Student: The target is a bacterial DUF4298 domain-containing protein, possibly just one domain of it: MEQAERIRQMEQRLEKASAATMELSAALDKYLDVQEAIKMLSDYYGSEDWKKDFADDEAGLLPSDLKRGVLSEDGIWNLLSDCQELNVRLREAITKM

The starting binder is an antibody Fv, numbered sequentially along each chain: VH: QVQLQESGPGLVKPSETLSLTCTVSGFMSNLQRWHWVRQAPGKGLEWLGVIRYSGSAFYNTPFTSRLTISVDTSKNQFSLKLSSVTAADTAVYYCARTTVDFDMHWGQGTLVTVSS VL: EIVLTQSPDFQSVTPKEKVTITCRASQSVRHRLHWYQQKPDQSPKLLIKHAFVLESGIPSRFSGSGSGTDFTLTINSLEAEDAATYYCQQSYREPFTFGQGTKLEIK

Computed backbone of the complex, before any changes:
Amino acid sequence: MEQAERIRQMEQRLEKASAATMELSAALDKYLDVQEAIKMLSDYYGSEDWKKDFADDEAGLLPSDLKRGVLSEDGIWNLLSDCQELNVRLREAITKM
Amino acid sequence: QVQLQESGPGLVKPSETLSLTCTVSGFMSNLQRWHWVRQAPGKGLEWLGVIRYSGSAFYNTPFTSRLTISVDTSKNQFSLKLSSVTAADTAVYYCARTTVDFDMHWGQGTLVTVSS
Amino acid sequence: EIVLTQSPDFQSVTPKEKVTITCRASQSVRHRLHWYQQKPDQSPKLLIKHAFVLESGIPSRFSGSGSGTDFTLTINSLEAEDAATYYCQQSYREPFTFGQGTKLEIK
Repeated sequence: MEQAERIRQMEQRLEKASAATMELSAALDKYLDVQEAIKMLSDYYGSEDWKKDFADDEAGLLPSDLKRGVLSEDGIWNLLSDCQELNVRLREAITKM
Repeated sequence: QVQLQESGPGLVKPSETLSLTCTVSGFMSNLQRWHWVRQAPGKGLEWLGVIRYSGSAFYNTPFTSRLTISVDTSKNQFSLKLSSVTAADTAVYYCARTTVDFDMHWGQGTLVTVSS
Repeated sequence: EIVLTQSPDFQSVTPKEKVTITCRASQSVRHRLHWYQQKPDQSPKLLIKHAFVLESGIPSRFSGSGSGTDFTLTINSLEAEDAATYYCQQSYREPFTFGQGTKLEIK
């Protein structure tokens, strides 16, 4: 009975670790898939186009039904900052394994 | 290499307005934010506020009634005005620049003395 | 406002020894905790960003660790030039805040 309990506990640990590994792999694929979009957002945010679009939004010149979270003061900044922190976390995690 | 340089009067009379300008080498953009930090003699660092390219600013709570930060992106400059100063406002004032990856660059600092 | 508390306030250290400075945040700042060195009459110099990322040109004897609320700066073999005041600073939430500082002196 002690042998069977040891095996059950190890099987549960195997199942949990396998599932977590698969979930992380899938999330990493999604994160890598958006890297080009992140670069394009960074280029846009630092551009003269963004400044014009922001000014036109403040002046009420954009269509009222246009989604424009990218024109908020902090929207793209927060994404870029969060990506940098996530990259730091990934680096740290690899070091600690 | 980004350089920042503070300029302005080193002596200000009590009750008057302290006014400093920071000149930034290179271009300004939305990918950067600009800060003022001060340090009273023998004391620690105190964050005053930040300004965005758009001119939107955030001020540390003790300074919200007295502090104005502004930016002139055509001149690559941003400035600080602190009204109604007292001897407690005597400090070295630093300007600084951050990026989204938290590269923080500091000016050399300028001492401002509040004295009669 | 996020309060950062450093420990110790002051430490006198023999060269070649290991030095540890801690910073505790009043709430989680994730990895948005940075370490500065400041020598007399100089501006602060960024040593470590994001808790553990060493800035270019900083000697490898400096290292950082931690996340959330508890952070550590380590100098693994102190050099005489490391006598300075050290500050932690968070960039997780405005207003940015600094720790009160830790002064290191050489015995």

What is its site like?

Tutor: It is mostly helical. The target offers the acidic Glu73, Asp74, Asp82 and Glu85, the hydrophobic Trp77, Leu80 and Val88, and a loop at Tyr45 and Gly46. Every structure and effect on binding here comes from computation rather than experiment.

Student: Call the best design so far the template. What happens with asparagine in place of heavy-chain Gln32?

Tutor: Predicted affinity is about the same, so the template stays. Either side chain only grazes target Trp77. Light-chain Arg32 loses a hydrogen bond to the target's Ser81 backbone, at no evident cost.

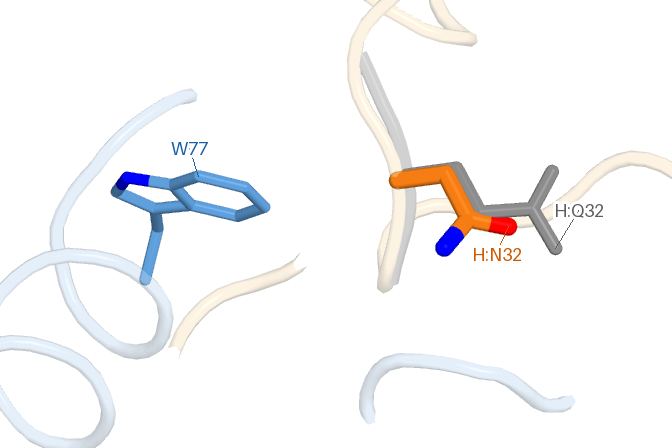
Asparagine (orange) in place of heavy-chain Gln32 (gray), with target Trp77 (blue). Only one of the repeated predictions is pictured each time, with dashes for its possible hydrogen bonds; the discussion ignores those that don't recur across predictions.

Student: What about leucine in place of heavy-chain Arg33, threonine in place of heavy-chain Val100 and asparagine in place of light-chain Phe52?

Tutor: This design is strongly disfavored by the calculation, which finds no reliable placement for it. In the template, Arg33 forms a salt bridge with target Asp74 and lies against Trp77, Val100 covers target Trp77 and Leu80, and Phe52 meets target Val88 and Glu92. Losing both charge pairing and hydrophobic surface may be responsible.

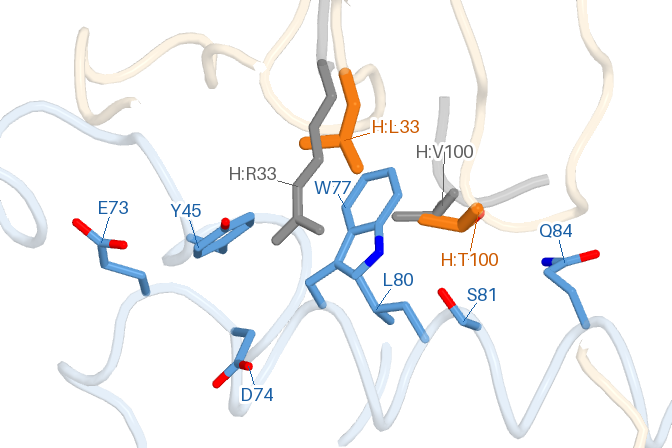
Threonine and leucine in place of heavy-chain Val100 and Arg33, with target Asp74, Trp77 and Leu80.

Student: And, in the heavy chain, glycine in place of Arg52, threonine in place of Tyr53 and aspartate in place of Ser54?

Tutor: The predicted effect is negative. Gone are Arg52's salt bridge to target Asp74, Tyr53's hydrogen bond to target Lys51 and Ser54's to target Glu73. Glycine and threonine make no lasting contact, and aspartate only skims the surface near Glu73, where like charges may repel.

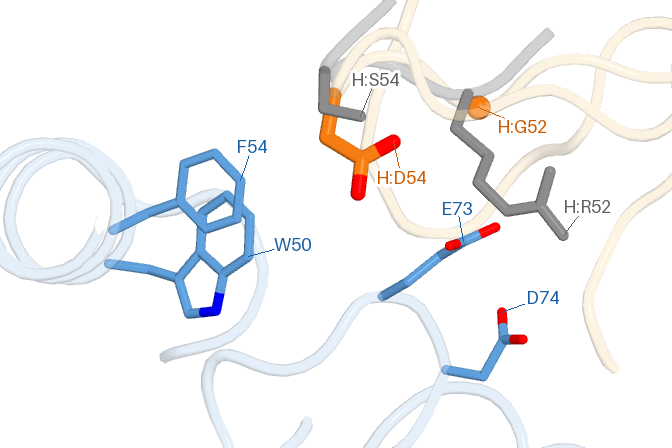
Aspartate and glycine in place of heavy-chain Ser54 and Arg52, with target Glu73 and Asp74.

Student: How does histidine in place of heavy-chain Leu31 fare?

Tutor: It is predicted to improve binding, and this design becomes the template. Leucine rests on target Gly46, whereas histidine lies against target Ser42 and Tyr45 and hydrogen-bonds to their backbones. Its polar ring apparently satisfies groups that leucine cannot, outweighing the hydrogen bonds lost from heavy-chain Asn30 and light-chain Arg32 to the target backbone.

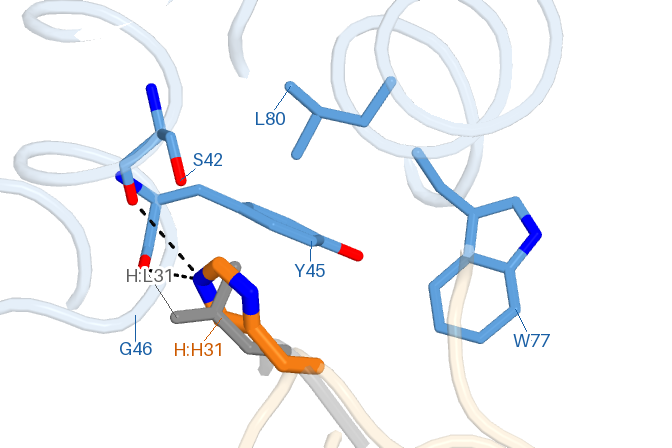
Histidine in place of heavy-chain Leu31, with target Ser42, Tyr45 and Gly46.

Student: Suppose the heavy chain has tryptophan in place of His31, methionine in place of Arg33 and glutamine in place of Val100?

Tutor: Predicted affinity is far lower, and no dependable bound structure emerges. Methionine cannot reproduce Arg33's salt bridge to target Asp74, or its hydrogen bond in this template to the target's Glu73 backbone. Tryptophan may also crowd the loop that histidine fits, and glutamine brings polarity to a hydrophobic patch.

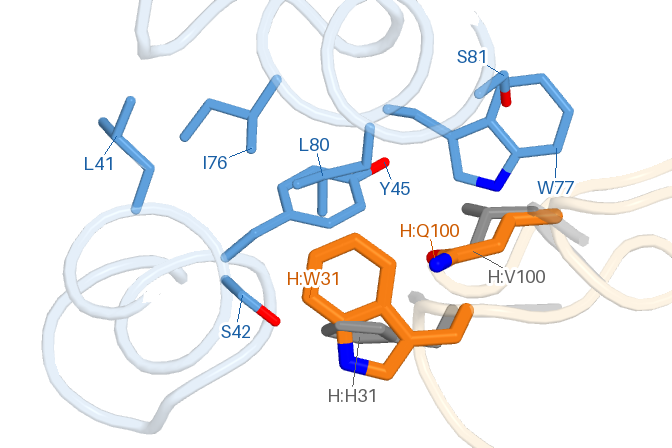
Tryptophan and glutamine in place of heavy-chain His31 and Val100, with target Ser42, Tyr45, Trp77 and Leu80.

Student: What of methionine in place of Gln32, asparagine in place of Arg33 and tyrosine in place of Arg52, all heavy-chain swaps?

Tutor: They are predicted to impair binding severely, leaving the antibody's position uncertain. Both arginines pair with target Asp74 in the template, so neutral replacements probably leave that acid without a partner.

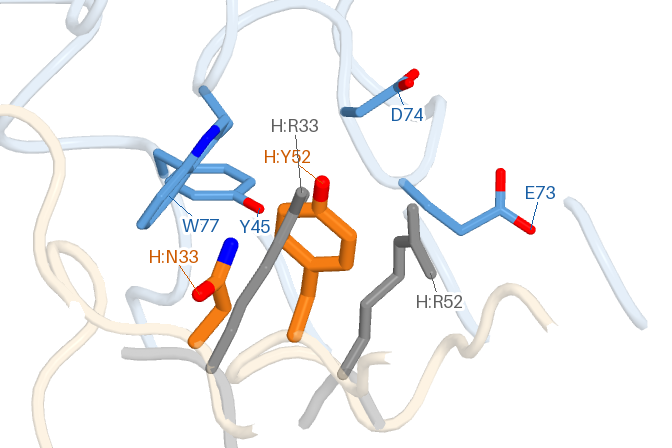
Tyrosine and asparagine in place of heavy-chain Arg52 and Arg33, with target Glu73, Asp74 and Trp77.

Student: And threonine in place of heavy-chain Ser54?

Tutor: The predicted effect is neutral, and serine stays. Threonine keeps the hydrogen bond to target Glu73 and adds packing against target Trp50, Phe54 and Glu73. The contacts don't explain why that brings no gain.

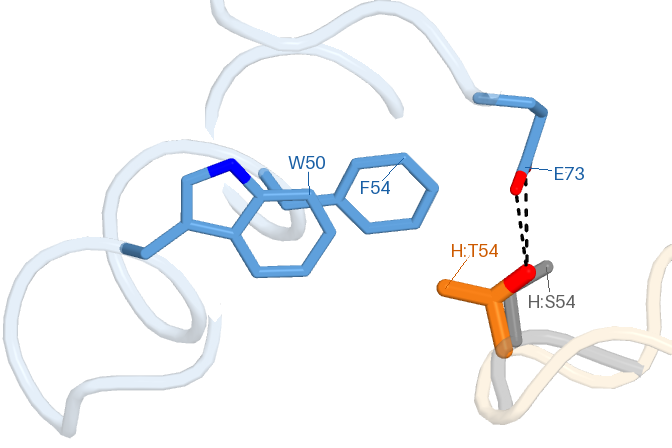
Threonine in place of heavy-chain Ser54, with target Trp50, Phe54 and Glu73.

Student: What does serine in place of light-chain His31 do?

Tutor: Predicted affinity hardly moves, so the template stands. The ring's packing against target Glu85 and Arg89 disappears, but the hydrogen bond to Glu85 comes from the binder's backbone and survives. That may be why a small side chain suffices.

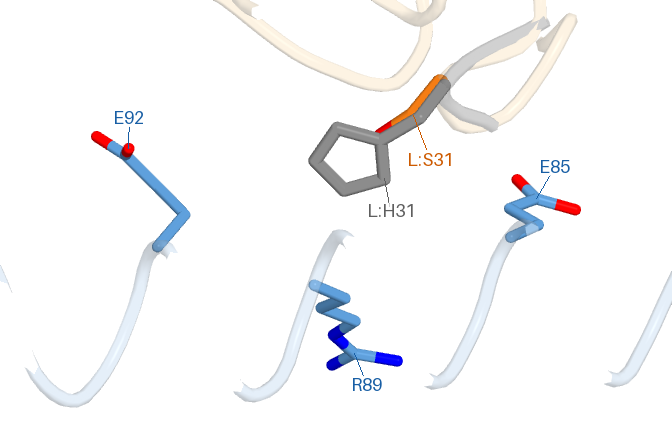
Serine in place of light-chain His31, with target Glu85, Arg89 and Glu92.

Student: How about arginine in place of heavy-chain Ser54, threonine in place of light-chain His31 and histidine in place of light-chain Arg32?

Tutor: The combination is predicted to diminish binding. The new arginine reaches target Trp50, Phe54 and the Leu71 backbone, and both light-chain replacements hydrogen-bond to target Glu85. But histidine, shorter and mostly uncharged, gives up Arg32's salt bridges to target Asp82 and Glu85 and its hydrogen bond to Ser81. That loss plausibly dominates, though it isn't isolated.

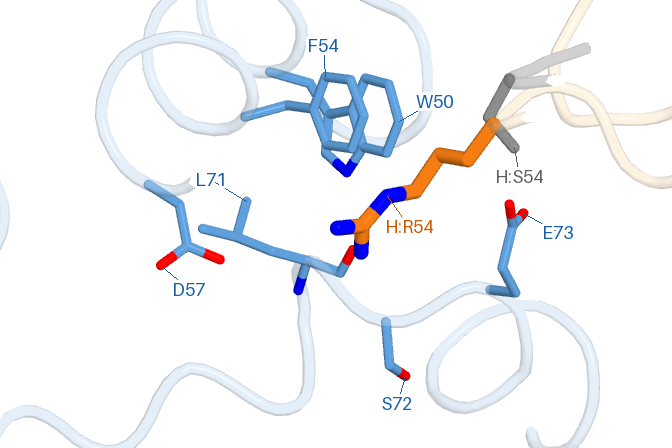
Arginine in place of heavy-chain Ser54, with target Trp50, Phe54, Leu71 and Glu73.

Student: And leucine in place of heavy-chain Val100?

Tutor: This swap is disfavored by the calculation. Leucine touches target Trp77 and Leu80 as valine does, yet light-chain Arg32 loses its hydrogen bond to target Ser81, and light-chain Val53 leaves target Val88. The longer side chain may nudge the light chain away.

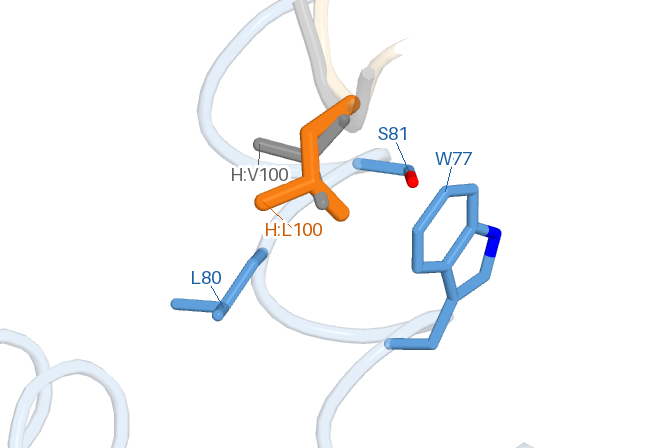
Leucine in place of heavy-chain Val100, with target Trp77, Leu80 and Ser81.

Student: What if the heavy chain takes phenylalanine in place of Gln32, lysine in place of Arg33 and asparagine in place of Arg52?

Tutor: The predicted effect is strongly negative. Phenylalanine, like glutamine, only brushes target Trp77. Lysine keeps the salt bridge to target Asp74 and the contact with Trp77 but misses the Glu73 backbone, while asparagine loses Arg52's bridge to Asp74. This suggests that a lone positive charge here cannot stand in for the arginine pair.

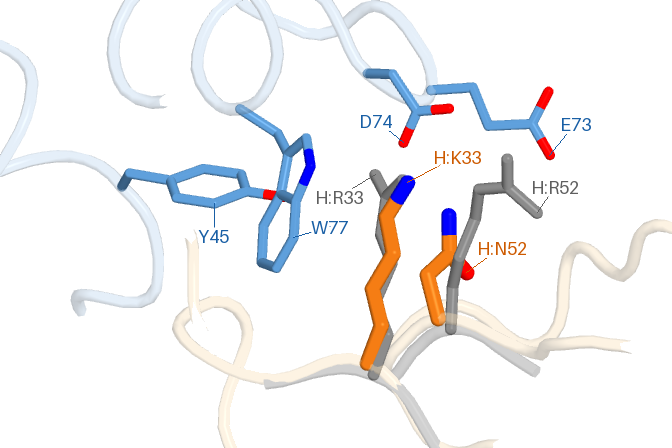
Lysine and asparagine in place of heavy-chain Arg33 and Arg52, with target Glu73, Asp74 and Trp77.

Student: What about alanine in place of heavy-chain Tyr53, lysine in place of light-chain Arg32 and isoleucine in place of light-chain Phe52?

Tutor: Predicted affinity is lower. Alanine loses tyrosine's contact with target Lys51. Lysine still bonds to target Ser81 and Asp82 but forms no salt bridge with Glu85, which arginine's broader tip also reaches. Isoleucine keeps target Glu92 but loses Val88. Any of these could contribute.

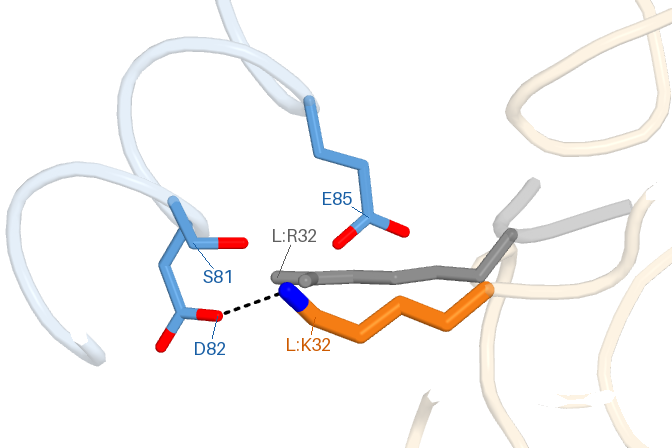
Lysine in place of light-chain Arg32, with target Ser81, Asp82 and Glu85.

Student: And a heavy chain with leucine in place of Arg33, asparagine in place of Val100 and serine in place of Asp101?

Tutor: That is predicted to diminish binding sharply, with no trustworthy complex to inspect. The swaps remove a positive charge facing target Asp74, put an amide by target Trp77 and Leu80, and shorten the residue touching target Gln84. Every design so far that replaces Arg33 fares far worse, although each carries other swaps too.

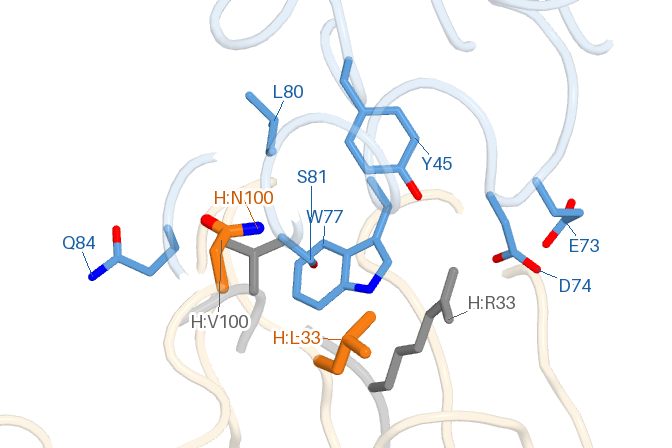
Asparagine and leucine in place of heavy-chain Val100 and Arg33, with target Asp74, Trp77 and Leu80.

Student: How does tryptophan in place of light-chain Val53 fare?

Tutor: It is neither favored nor disfavored by the calculation, and isn't kept. Tryptophan trades valine's contact with target Val88 for Arg91, while light-chain His50 gains contact with target Glu85. The exchange appears roughly even.

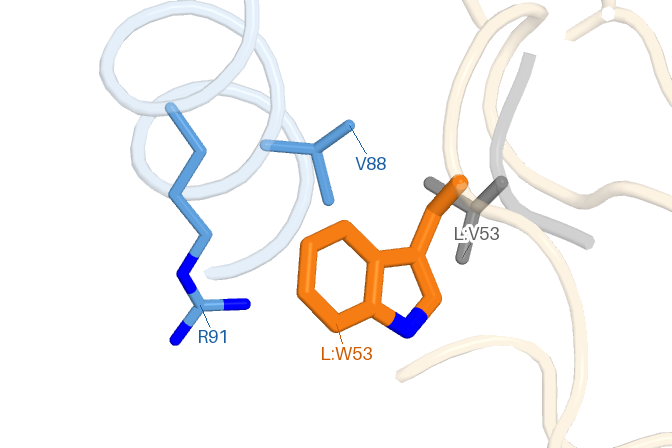
Tryptophan in place of light-chain Val53, with target Val88 and Arg91.

Student: What about proline in place of heavy-chain Val100, asparagine in place of heavy-chain Asp101 and alanine in place of light-chain Val53?

Tutor: Together they are predicted to boost binding, and all enter the template. Proline keeps target Trp77 and Leu80 and adds Ser81. Asparagine still meets target Gln84, alanine still meets target Val88, and light-chain His50 gains target Glu85. The compact ring may fit more snugly, and shedding a negative charge may suit this acidic surface, but no single swap can be credited.

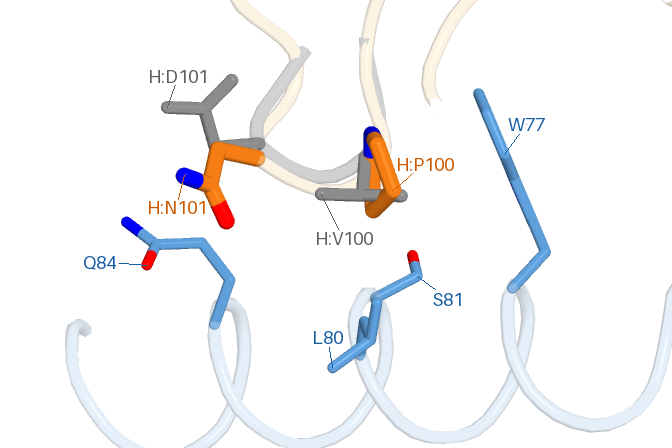
Proline and asparagine in place of heavy-chain Val100 and Asp101, with target Trp77, Leu80, Ser81 and Gln84.

Student: And glutamine in place of heavy-chain Asn30, aspartate in place of heavy-chain Tyr53 and isoleucine in place of light-chain Ala53?

Tutor: The predicted effect is negative. Glutamine hydrogen-bonds to the target backbone at Ser42, Asp43 and Tyr45 but loses asparagine's packing against Tyr45. Aspartate meets target Gly46, whereas tyrosine grazes target Lys51, and isoleucine keeps target Val88. Elsewhere, heavy-chain Arg52 switches its salt bridge from target Asp74 to Glu73, and light-chain Arg30 loses target Glu85. That rearrangement may cost more than the new contacts provide.

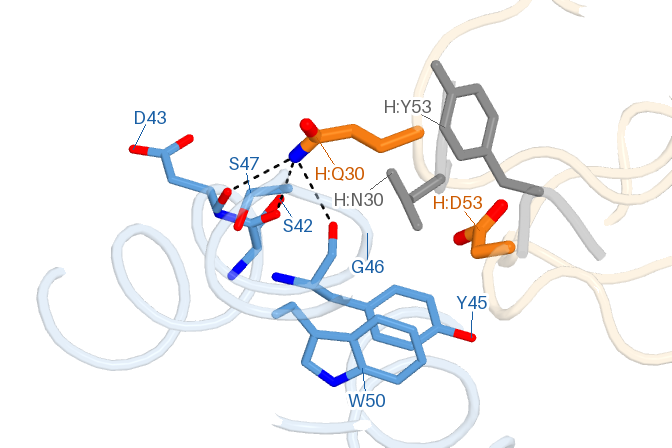
Glutamine and aspartate in place of heavy-chain Asn30 and Tyr53, with the old binder overlaid on the new pose and target Ser42, Asp43, Tyr45 and Gly46.

Student: Which design is best overall?

Tutor: The one carrying heavy-chain His31, Pro100 and Asn101 with light-chain Ala53. Its predicted affinity is far higher than the starting design's, and its interface is modelled with moderate confidence. Its sequence is: VH: QVQLQESGPGLVKPSETLSLTCTVSGFMSNHQRWHWVRQAPGKGLEWLGVIRYSGSAFYNTPFTSRLTISVDTSKNQFSLKLSSVTAADTAVYYCARTTPNFDMHWGQGTLVTVSS VL: EIVLTQSPDFQSVTPKEKVTITCRASQSVRHRLHWYQQKPDQSPKLLIKHAFALESGIPSRFSGSGSGTDFTLTINSLEAEDAATYYCQQSYREPFTFGQGTKLEIK

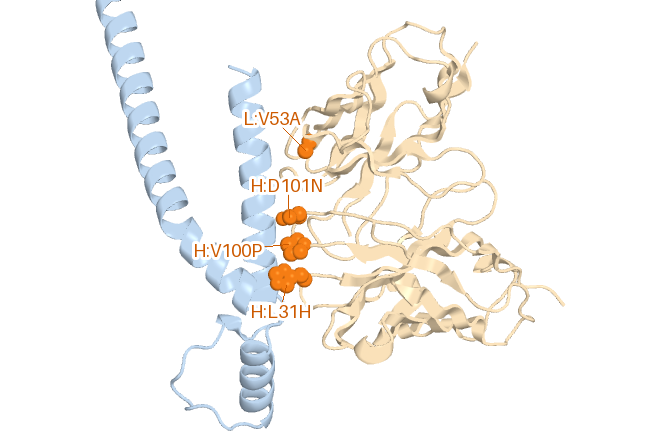
The final complex, with the target pale blue, the binder pale orange and side chains that differ from the start as orange spheres.

Student: So what does this target want from a binder?

Tutor: The predictions favor arginines facing its acids: heavy-chain Arg33 and Arg52 at target Glu73 and Asp74, and light-chain Arg32 at target Asp82 and Glu85. That evidence comes from combined swaps, and the supporting role of light-chain Arg30 rests on contacts alone. They also favor histidine at heavy-chain 31, bonding to the target backbone, and a compact nonpolar residue at heavy-chain 100 against target Trp77 and Leu80, perhaps with a neutral neighbor at 101.

Heavy-chain 32 and 54 and light-chain 31 and 53 tolerate the single swaps tried. The predictions argue against replacing the arginines, even with lysine, and against a longer or polar side chain at heavy-chain 100. More tentatively, they discourage adding acids at heavy-chain 53 or 54.